The target was a DUF6968 domain-containing protein from Polyangium, or possibly one domain of it: MSATMHTQELQWLPPEGGPARTITVTISPPEPQGDMYAAVIDIAGFDEPCTKRIYGADAEQAAELANKTVPALLDLRARGGTLTPTD

The starting binder was a nanobody (VHH) of 120 residues: QVQLVESGGALVQPGGSLRLSCAASGFTRDDYTISWYRQAPGKEREWVAAVFPFDSITSYEDSVKGRFTISRDDARNTVYLQMNSLKPEDTAVYYCARGRLKGGVLKRYWGQGTQVTVSS

Computed backbone of the complex, before any changes:
Amino acid sequence: MSATMHTQELQWLPPEGGPARTITVTISPPEPQGDMYAAVIDIAGFDEPCTKRIYGADAEQAAELANKTVPALLDLRARGGTLTPTD
Amino acid sequence: QVQLVESGGALVQPGGSLRLSCAASGFTRDDYTISWYRQAPGKEREWVAAVFPFDSITSYEDSVKGRFTISRDDARNTVYLQMNSLKPEDTAVYYCARGRLKGGVLKRYWGQGTQVTVSS
Repeated sequence: MSATMHTQELQWLPPEGGPARTITVTISPPEPQGDMYAAVIDIAGFDEPCTKRIYGADAEQAAELANKTVPALLDLRARGGTLTPTD
Repeated sequence: QVQLVESGGALVQPGGSLRLSCAASGFTRDDYTISWYRQAPGKEREWVAAVFPFDSITSYEDSVKGRFTISRDDARNTVYLQMNSLKPEDTAVYYCARGRLKGGVLKRYWGQGTQVTVSS
């Protein structure tokens, strides 16, 4: 239940091998958009940029849904590679 | 707890088609990306395709694009892999899996697998 910018870093080992790459996940503070609130998930470091707008009835719901969506986006983009936290 | 059960594996001729099913229980599909992987004899398990739970966004490994289609059936809590234009190189045990981010680590939970054999 946060309305502040959240940033997390992970290390991605691609399935084809090579050096680990830094993945940065950013969730924007939810802001009003029409009759709803929107939060933006931005994931950088994979082969393709990944940005997804998440809507909720209020700011708390938008943030909650955004946080729940991050693991699915990471799994989709990791293509079976390994993700671990940056120390 | 979540269980994944694959089915539909068979022996088919090159150029043939086959549909695999991944039945999920113990969670709603909406919370997780479901992926298909495959493992050929003597090789590492490799990612094949994935379907995103909220709006049916899909992703495919390059060698199967245009031939394989992943989809979901909300009523049956089942994810499908439609495989067309099958080649001998597609022979493998096919697994479905779901990912979960736990402590910053993406962990994957697997079904038991189903054998697909593409042979004359």

The site centred on a target helix, Lys68 to Ala78, and the loop and strand that follow it, through Pro85. The binder's CDR1 and CDR2 loops met the helix, its framework lay against the target loop, and CDR3 reached from helix to strand. Residues are numbered sequentially along each chain, not by an antibody scheme.

All structures and outcomes here were computed from a structural model, so the effects are plausible predictions that no experiment has checked.

## Candidate 1: Pro53Leu

Pro53Leu, in CDR2, made predicted binding much weaker than that of the starting design. The proline had only grazed target Ala72, yet with leucine the binder could not be placed reliably. Proline restricts the backbone, so the loop may have depended on it for its shape.

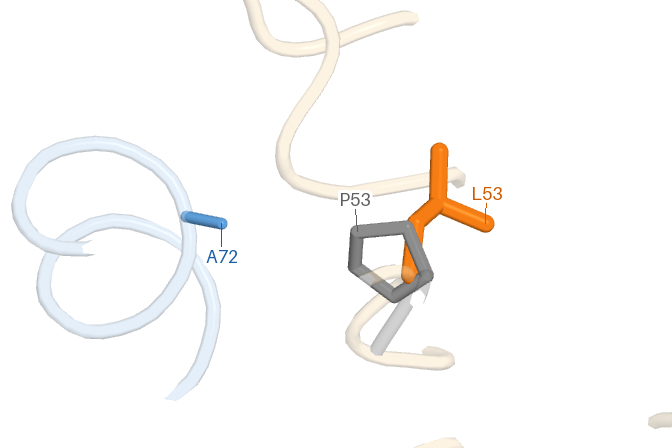
Pro53Leu laid onto the earlier pose, with the old side chain in gray, the new one in orange and target Ala72 in blue. Dashes in these pictures mark polar contacts in a single prediction; the discussion ignores those that don't recur across predictions.

## Candidate 2: Gly99Tyr

With Gly99Tyr in CDR3, the nanobody was predicted to bind far worse than the start. The glycine backbone had hydrogen-bonded to target Asp75, whereas the mutant had no dependable binding arrangement. There was probably no room for an aromatic ring so close to the helix.

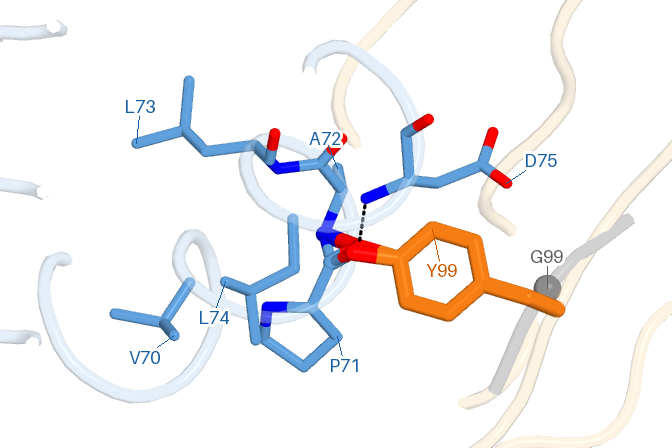
Gly99Tyr beside target residues Val70 to Asp75.

## Candidate 3: Arg98Leu + Leu101Arg

The CDR3 pair Arg98Leu + Leu101Arg greatly weakened the modelled interaction, and the start remained the best design so far. Binder Arg98 had brushed target Asp75, and Leu101 had rested on target Pro71 and Leu74. Afterwards the binder's position was uncertain. A charge on that nonpolar patch could be costly, but neither mutation was tested alone.

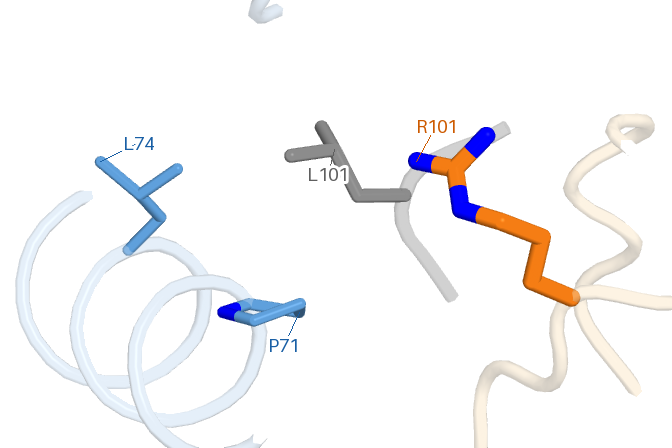
Leu101Arg overlaid on the earlier pose, with target Pro71 and Leu74.

## Candidate 4: Lys102Glu

Lys102Glu was predicted to be helpful and was carried forward. Neither side chain at this CDR3 position kept steady contact with the target, although binder Thr33 gained packing against target Asp75. Reversing the charge may have altered the loop or the overall electrostatics, but the contacts did not settle the cause.

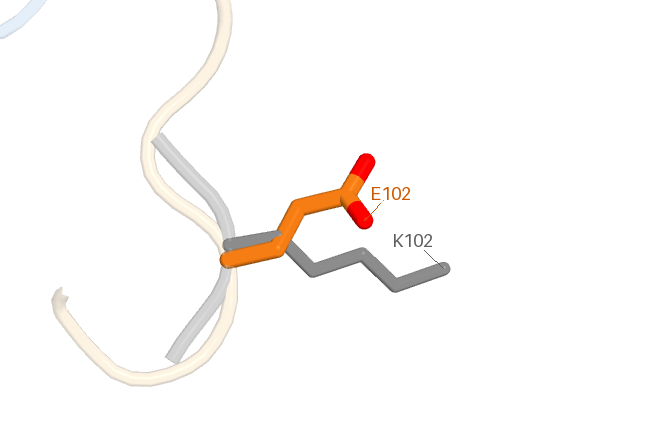
Lys102Glu, with no target residue close enough to be drawn.

## Candidate 5: Pro53Ala

Predicted binding was weaker with Pro53Ala than with the best design so far. In that design the proline sat against target Ala72, a contact that alanine failed to keep. Alanine and leucine both lack proline's ring, which suggested that its fit or rigidity mattered here.

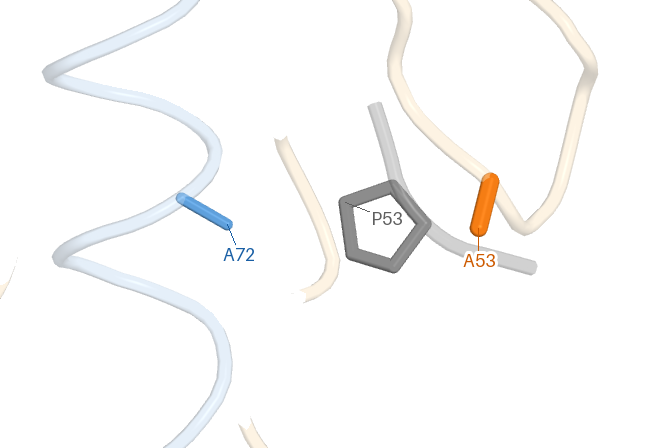
Pro53Ala next to target Ala72.

## Candidate 6: Leu106Val

Leu106Val, in CDR3, was predicted to be very harmful. Leucine had lain against target Asp75 and Leu83 and shared a backbone hydrogen bond with Leu83. The shorter valine kept only the Leu83 packing. Binder Phe54 gained contact with target Thr69, but binder Thr33 and Leu101 lost their packing against target Ala72 and Leu74, respectively.

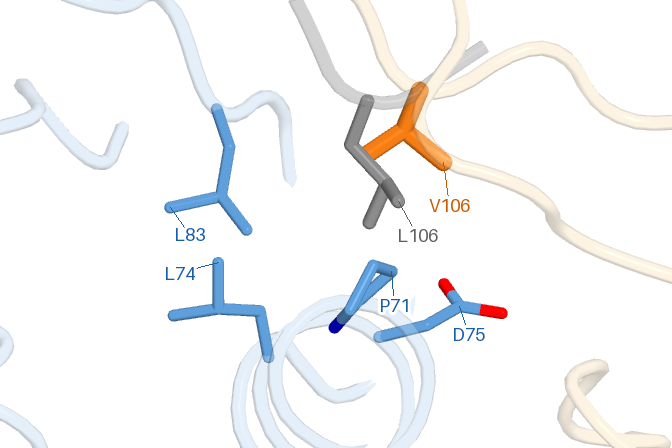
Leu106Val among target Pro71, Leu74, Asp75 and Leu83.

## Candidate 7: Leu106Ile

Leu106Ile also left predicted binding much weaker. Isoleucine touched target Leu74, Asp75 and Leu83, but the backbone bond to Leu83 was gone. Binder Thr33 switched its hydrogen bond from target Ala72 to Asp75, Gly99 lost its bond to Asp75, and Leu101 left target Leu74. Isoleucine and valine both branch next to the backbone, which may have disturbed pairing with the target strand.

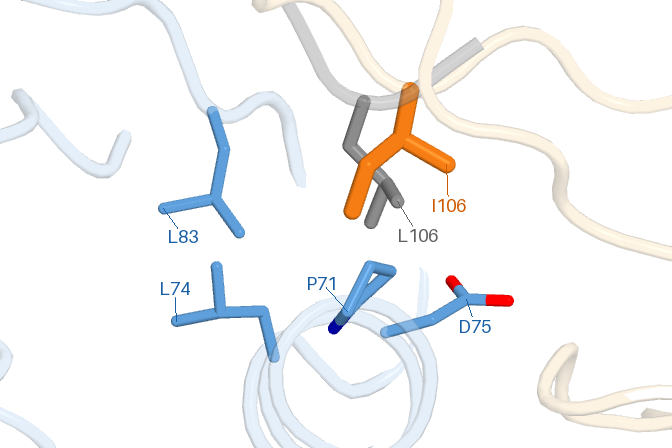
Leu106Ile among target Pro71, Leu74, Asp75 and Leu83.

## Candidate 8: Gly104Ser + Arg108Leu

The modelled interaction got far weaker with Gly104Ser + Arg108Leu in CDR3, and no trustworthy complex emerged. Gly104 had only skimmed the target strands. Arg108 had formed a salt bridge with target Asp75, leaned on Gly80 and hydrogen-bonded to the Gly81 backbone. Leucine cannot supply those polar links, a likely cause, though the serine may have contributed.

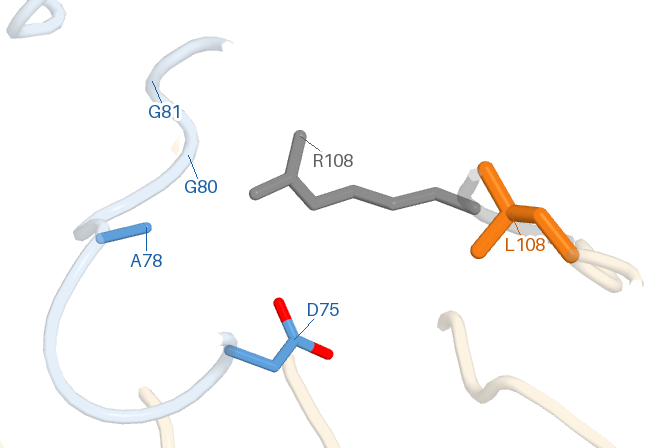
Arg108Leu laid onto the earlier pose, with target Asp75, Ala78, Gly80 and Gly81.

## Candidate 9: Phe54Gly + Val105Ile

The candidate carrying Phe54Gly + Val105Ile was predicted to bind much worse and could not be positioned with confidence. In CDR2, Phe54 had lacked a steady partner, while Val105 in CDR3 had lightly touched target Leu83, Thr84 and Pro85. Such sparse contacts did not explain so large a loss.

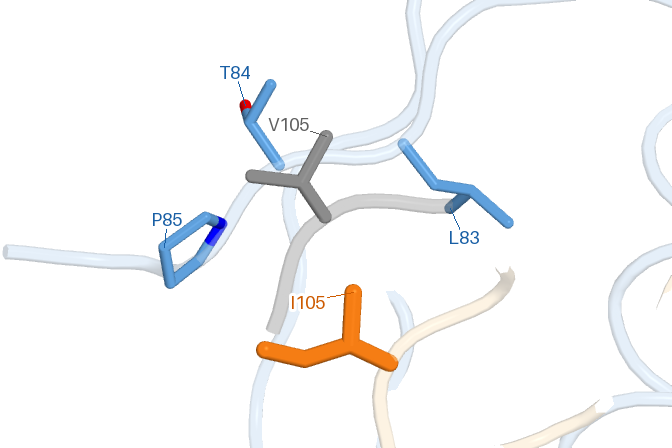
Val105Ile overlaid on the earlier pose, with target Leu83, Thr84 and Pro85.

## Candidate 10: Thr58Tyr

Thr58Tyr, in CDR2, weakened predicted binding. Threonine had just reached target Leu76, whereas tyrosine made no lasting contact, and binder Thr33 lost its packing against target Asp75. The added bulk apparently offered the target nothing to hold.

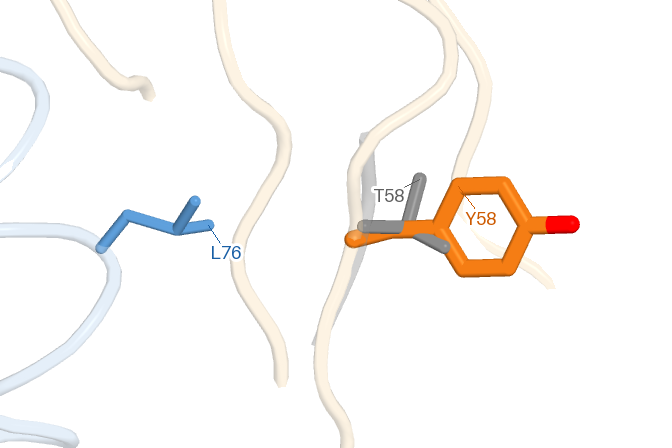
Thr58Tyr near target Leu76.

## Candidate 11: Gly104Trp

Gly104Trp strengthened predicted binding and joined Lys102Glu in the best design so far. Where glycine had made only glancing contact, tryptophan settled against target Gln8, Leu10, Val25, Val70 and Pro85. Its broad ring probably covered a largely nonpolar patch between the strands and helix that glycine had left open.

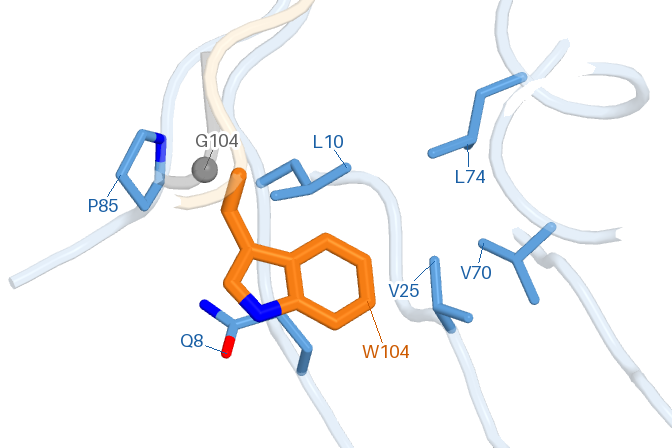
Gly104Trp with target Gln8, Leu10, Val25, Val70, Leu74 and Pro85.

## Candidate 12: Ser56Gly

Ser56Gly was predicted to be harmless but brought no clear gain, and it was not kept. Neither residue at this CDR2 position engaged the target steadily, consistent with a dispensable side chain.

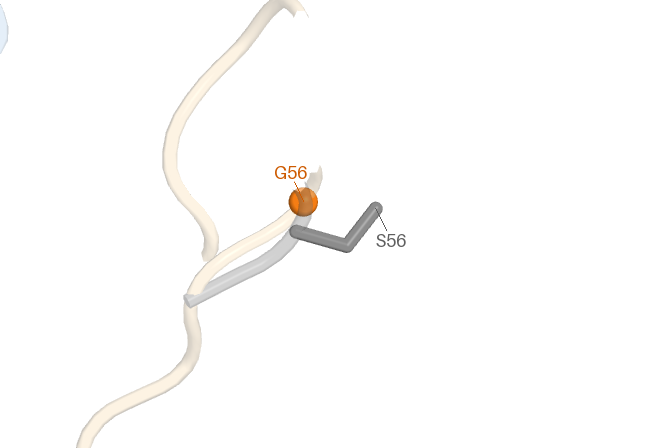
Ser56Gly, with no target residue near enough to be shown.

## Candidate 13: Leu101Met

With Leu101Met, the modelled interaction got weaker. Methionine retained leucine's contacts with target Pro71 and Leu74, but binder Trp104 lost touch with target Val25. The branched, less flexible leucine may have supported the neighbouring part of CDR3 better.

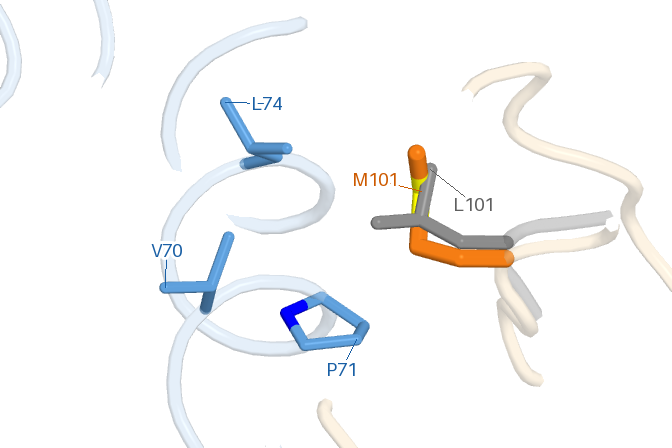
Leu101Met beside target Val70, Pro71 and Leu74.

## Candidate 14: Arg108Lys

Arg108Lys made predicted binding far weaker. Lysine preserved the salt bridge to target Asp75 but lost the Gly80 packing and the Gly81 hydrogen bond. Binder Leu106 also lost its backbone bond to target Leu83, and binder Val105 shifted from target Thr84 to Pro85. Charge alone seemed insufficient: arginine's flat, branched tip can engage helix and loop together.

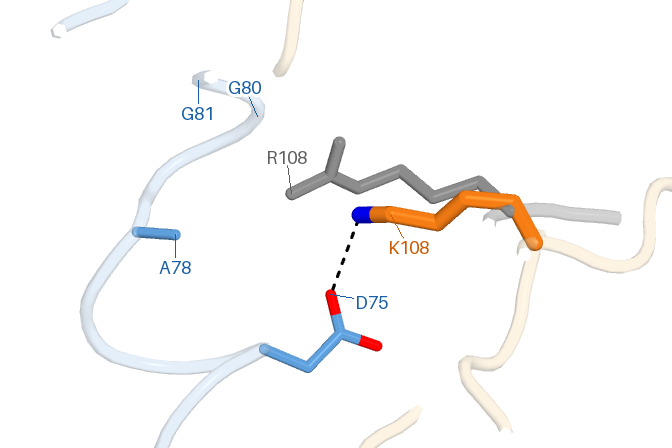
Arg108Lys with target Asp75, Ala78, Gly80 and Gly81.

## Candidate 15: Phe52Tyr + Arg108Ala

Phe52Tyr + Arg108Ala was predicted to be very harmful, leaving no well-defined complex. Binder Phe52, in CDR2, had nestled against target Lys52, Ala72, Leu73 and Leu76. Tyrosine added a hydroxyl there, while alanine removed the group that had bonded to target Asp75 and Gly81. Given the Arg108Lys result, losing arginine could have been enough.

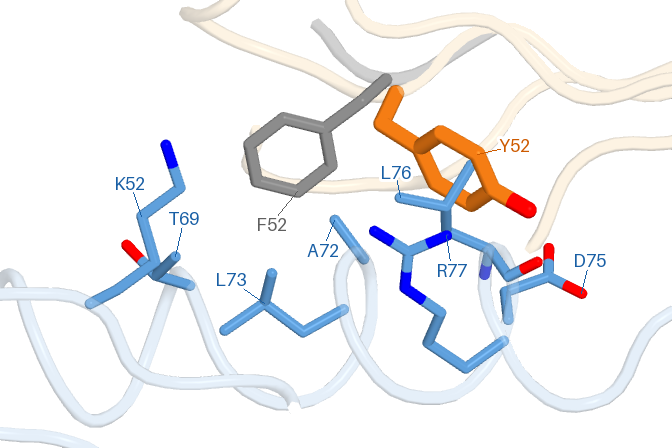
Phe52Tyr from this pair laid onto the earlier pose, near target Lys52, Ala72, Leu73 and Leu76.

## Candidate 16: Phe52Tyr + Arg108Leu

Predicted binding was again much weaker with Phe52Tyr + Arg108Leu, and the binder's placement was unreliable. Leucine offered more bulk than alanine but no substitute for arginine's salt bridge or hydrogen bond. Tyrosine never appeared alone at position 52, so its own effect remained unknown.

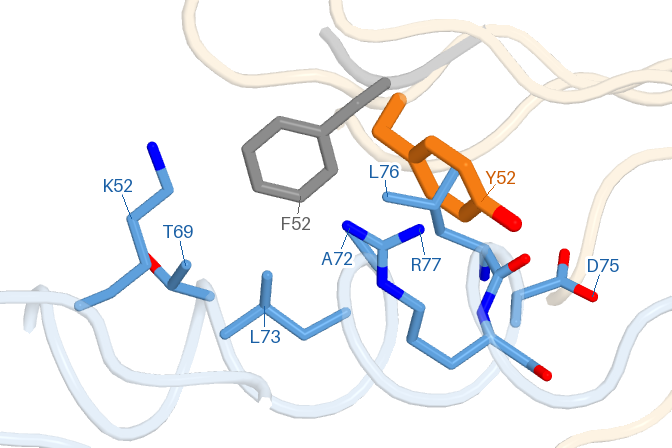
Phe52Tyr overlaid on the earlier pose, near target Lys52, Ala72, Leu73 and Leu76.

## Candidate 17: Trp104Asp

The Trp104Asp mutant was predicted to bind far worse. It lacked the ring that had covered target Leu10, Val25, Val70 and their neighbours, and no convincing arrangement was found. A small, charged side chain probably suited this patch poorly, since burying a carboxylate without a partner is costly.

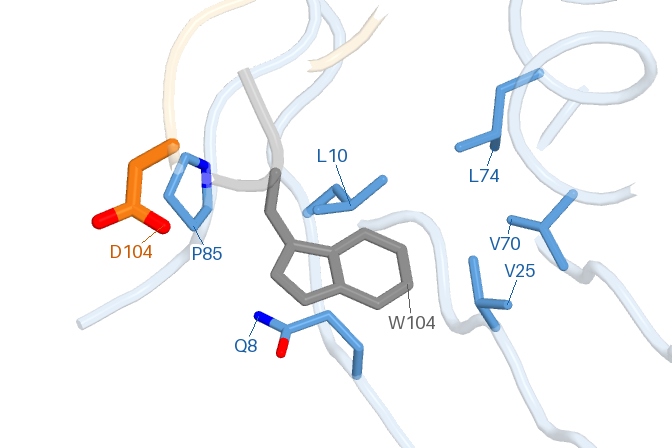
Trp104Asp laid onto the earlier pose, with target Gln8, Leu10, Val25, Val70, Leu74 and Pro85.

## Candidate 18: Ile57Glu

Ile57Glu, in CDR2, left predicted binding about the same and was not carried forward. Glutamate kept isoleucine's contact with target Leu76 and added salt bridges to target Lys52 and Arg77, while binder Trp104 lost contact with target Val25. That loss, or the cost of stripping water from the charges, may have offset the new bridges.

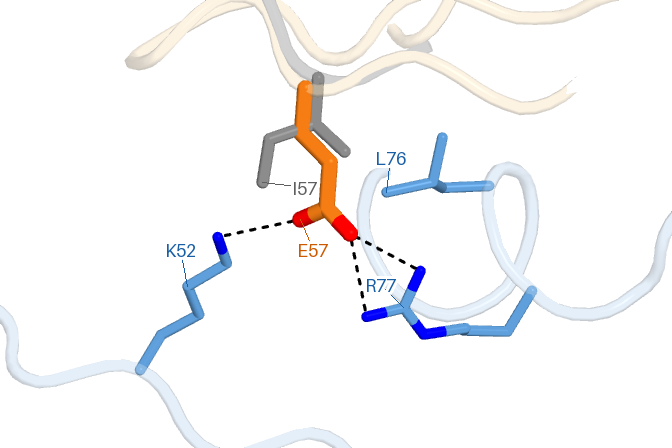
Ile57Glu with target Lys52, Leu76 and Arg77.

## Candidate 19: Arg29Ile + Phe52Glu

The modelled interaction got stronger with Arg29Ile + Phe52Glu, and both were kept. Position 29, in CDR1, had no steady target contact before or after. Binder Glu52 gave up phenylalanine's packing against target Lys52 and Ala72, stayed against Leu73 and Leu76, and formed salt bridges with target Lys52 and Arg77. Binder Asp31 also gained a salt bridge to target Lys68, and binder Ser59 met target Leu76. Better charge pairing was a plausible explanation, but neither mutation was isolated.

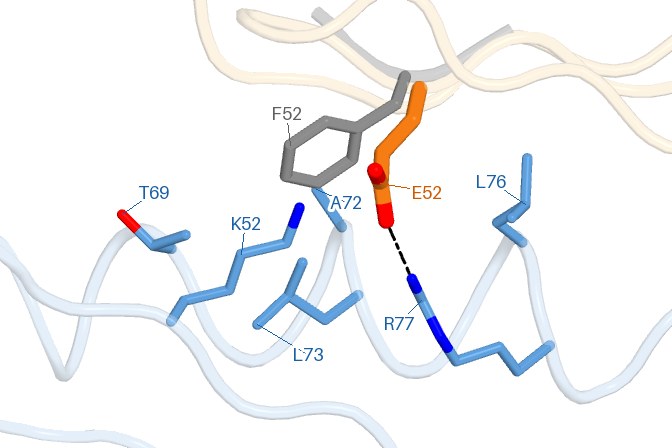
Phe52Glu among target Lys52, Thr69, Ala72, Leu73, Leu76 and Arg77.

## The best design and the target's preferences

Candidate 19 was the best overall. It carried Arg29Ile + Phe52Glu + Lys102Glu + Gly104Trp, had a confidently modelled interface, and was predicted to bind far better than the start.

Its sequence was: QVQLVESGGALVQPGGSLRLSCAASGFTIDDYTISWYRQAPGKEREWVAAVEPFDSITSYEDSVKGRFTISRDDARNTVYLQMNSLKPEDTAVYYCARGRLEGWVLKRYWGQGTQVTVSS

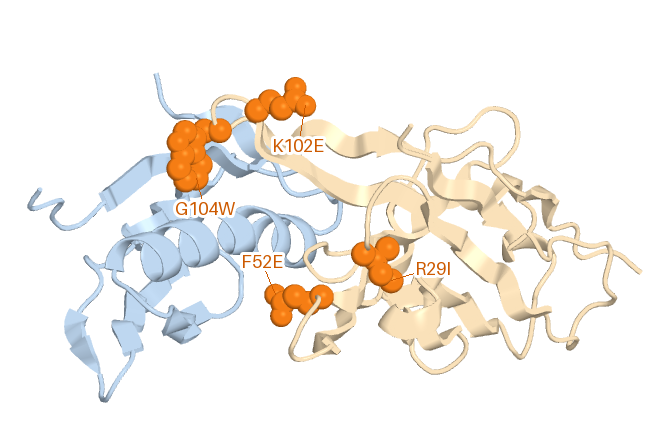
The whole final complex, with the target in pale blue, the binder in pale orange and side chains that differ from the start as orange spheres.

In CDR3, the predictions favored a large aromatic residue, Trp104, over the target's nonpolar patch, with leucine at 101 against the helix and at 106 beside the strand. Binder Gly99 and Arg108 held target Asp75, and the arginine also reached the target loop, where framework Tyr37 and Trp47 rested.

Along the helix, the favored binder kept Thr33 and Pro53 against target Ala72. Its acidic Asp31, Glu52 and Asp55 faced the basic target residues Lys68, Lys52 and Arg77, although extra salt bridges from position 57 brought no clear gain. Glutamate was preferred to lysine at 102, for unclear reasons.

The predictions argued against a bulky residue at 99, tyrosine at 58, aspartate at 104 and replacing Pro53. They also disfavored seemingly conservative swaps: methionine at 101, valine or isoleucine at 106, and lysine at 108. At those positions, the target appeared to need a particular shape as well as suitable chemistry.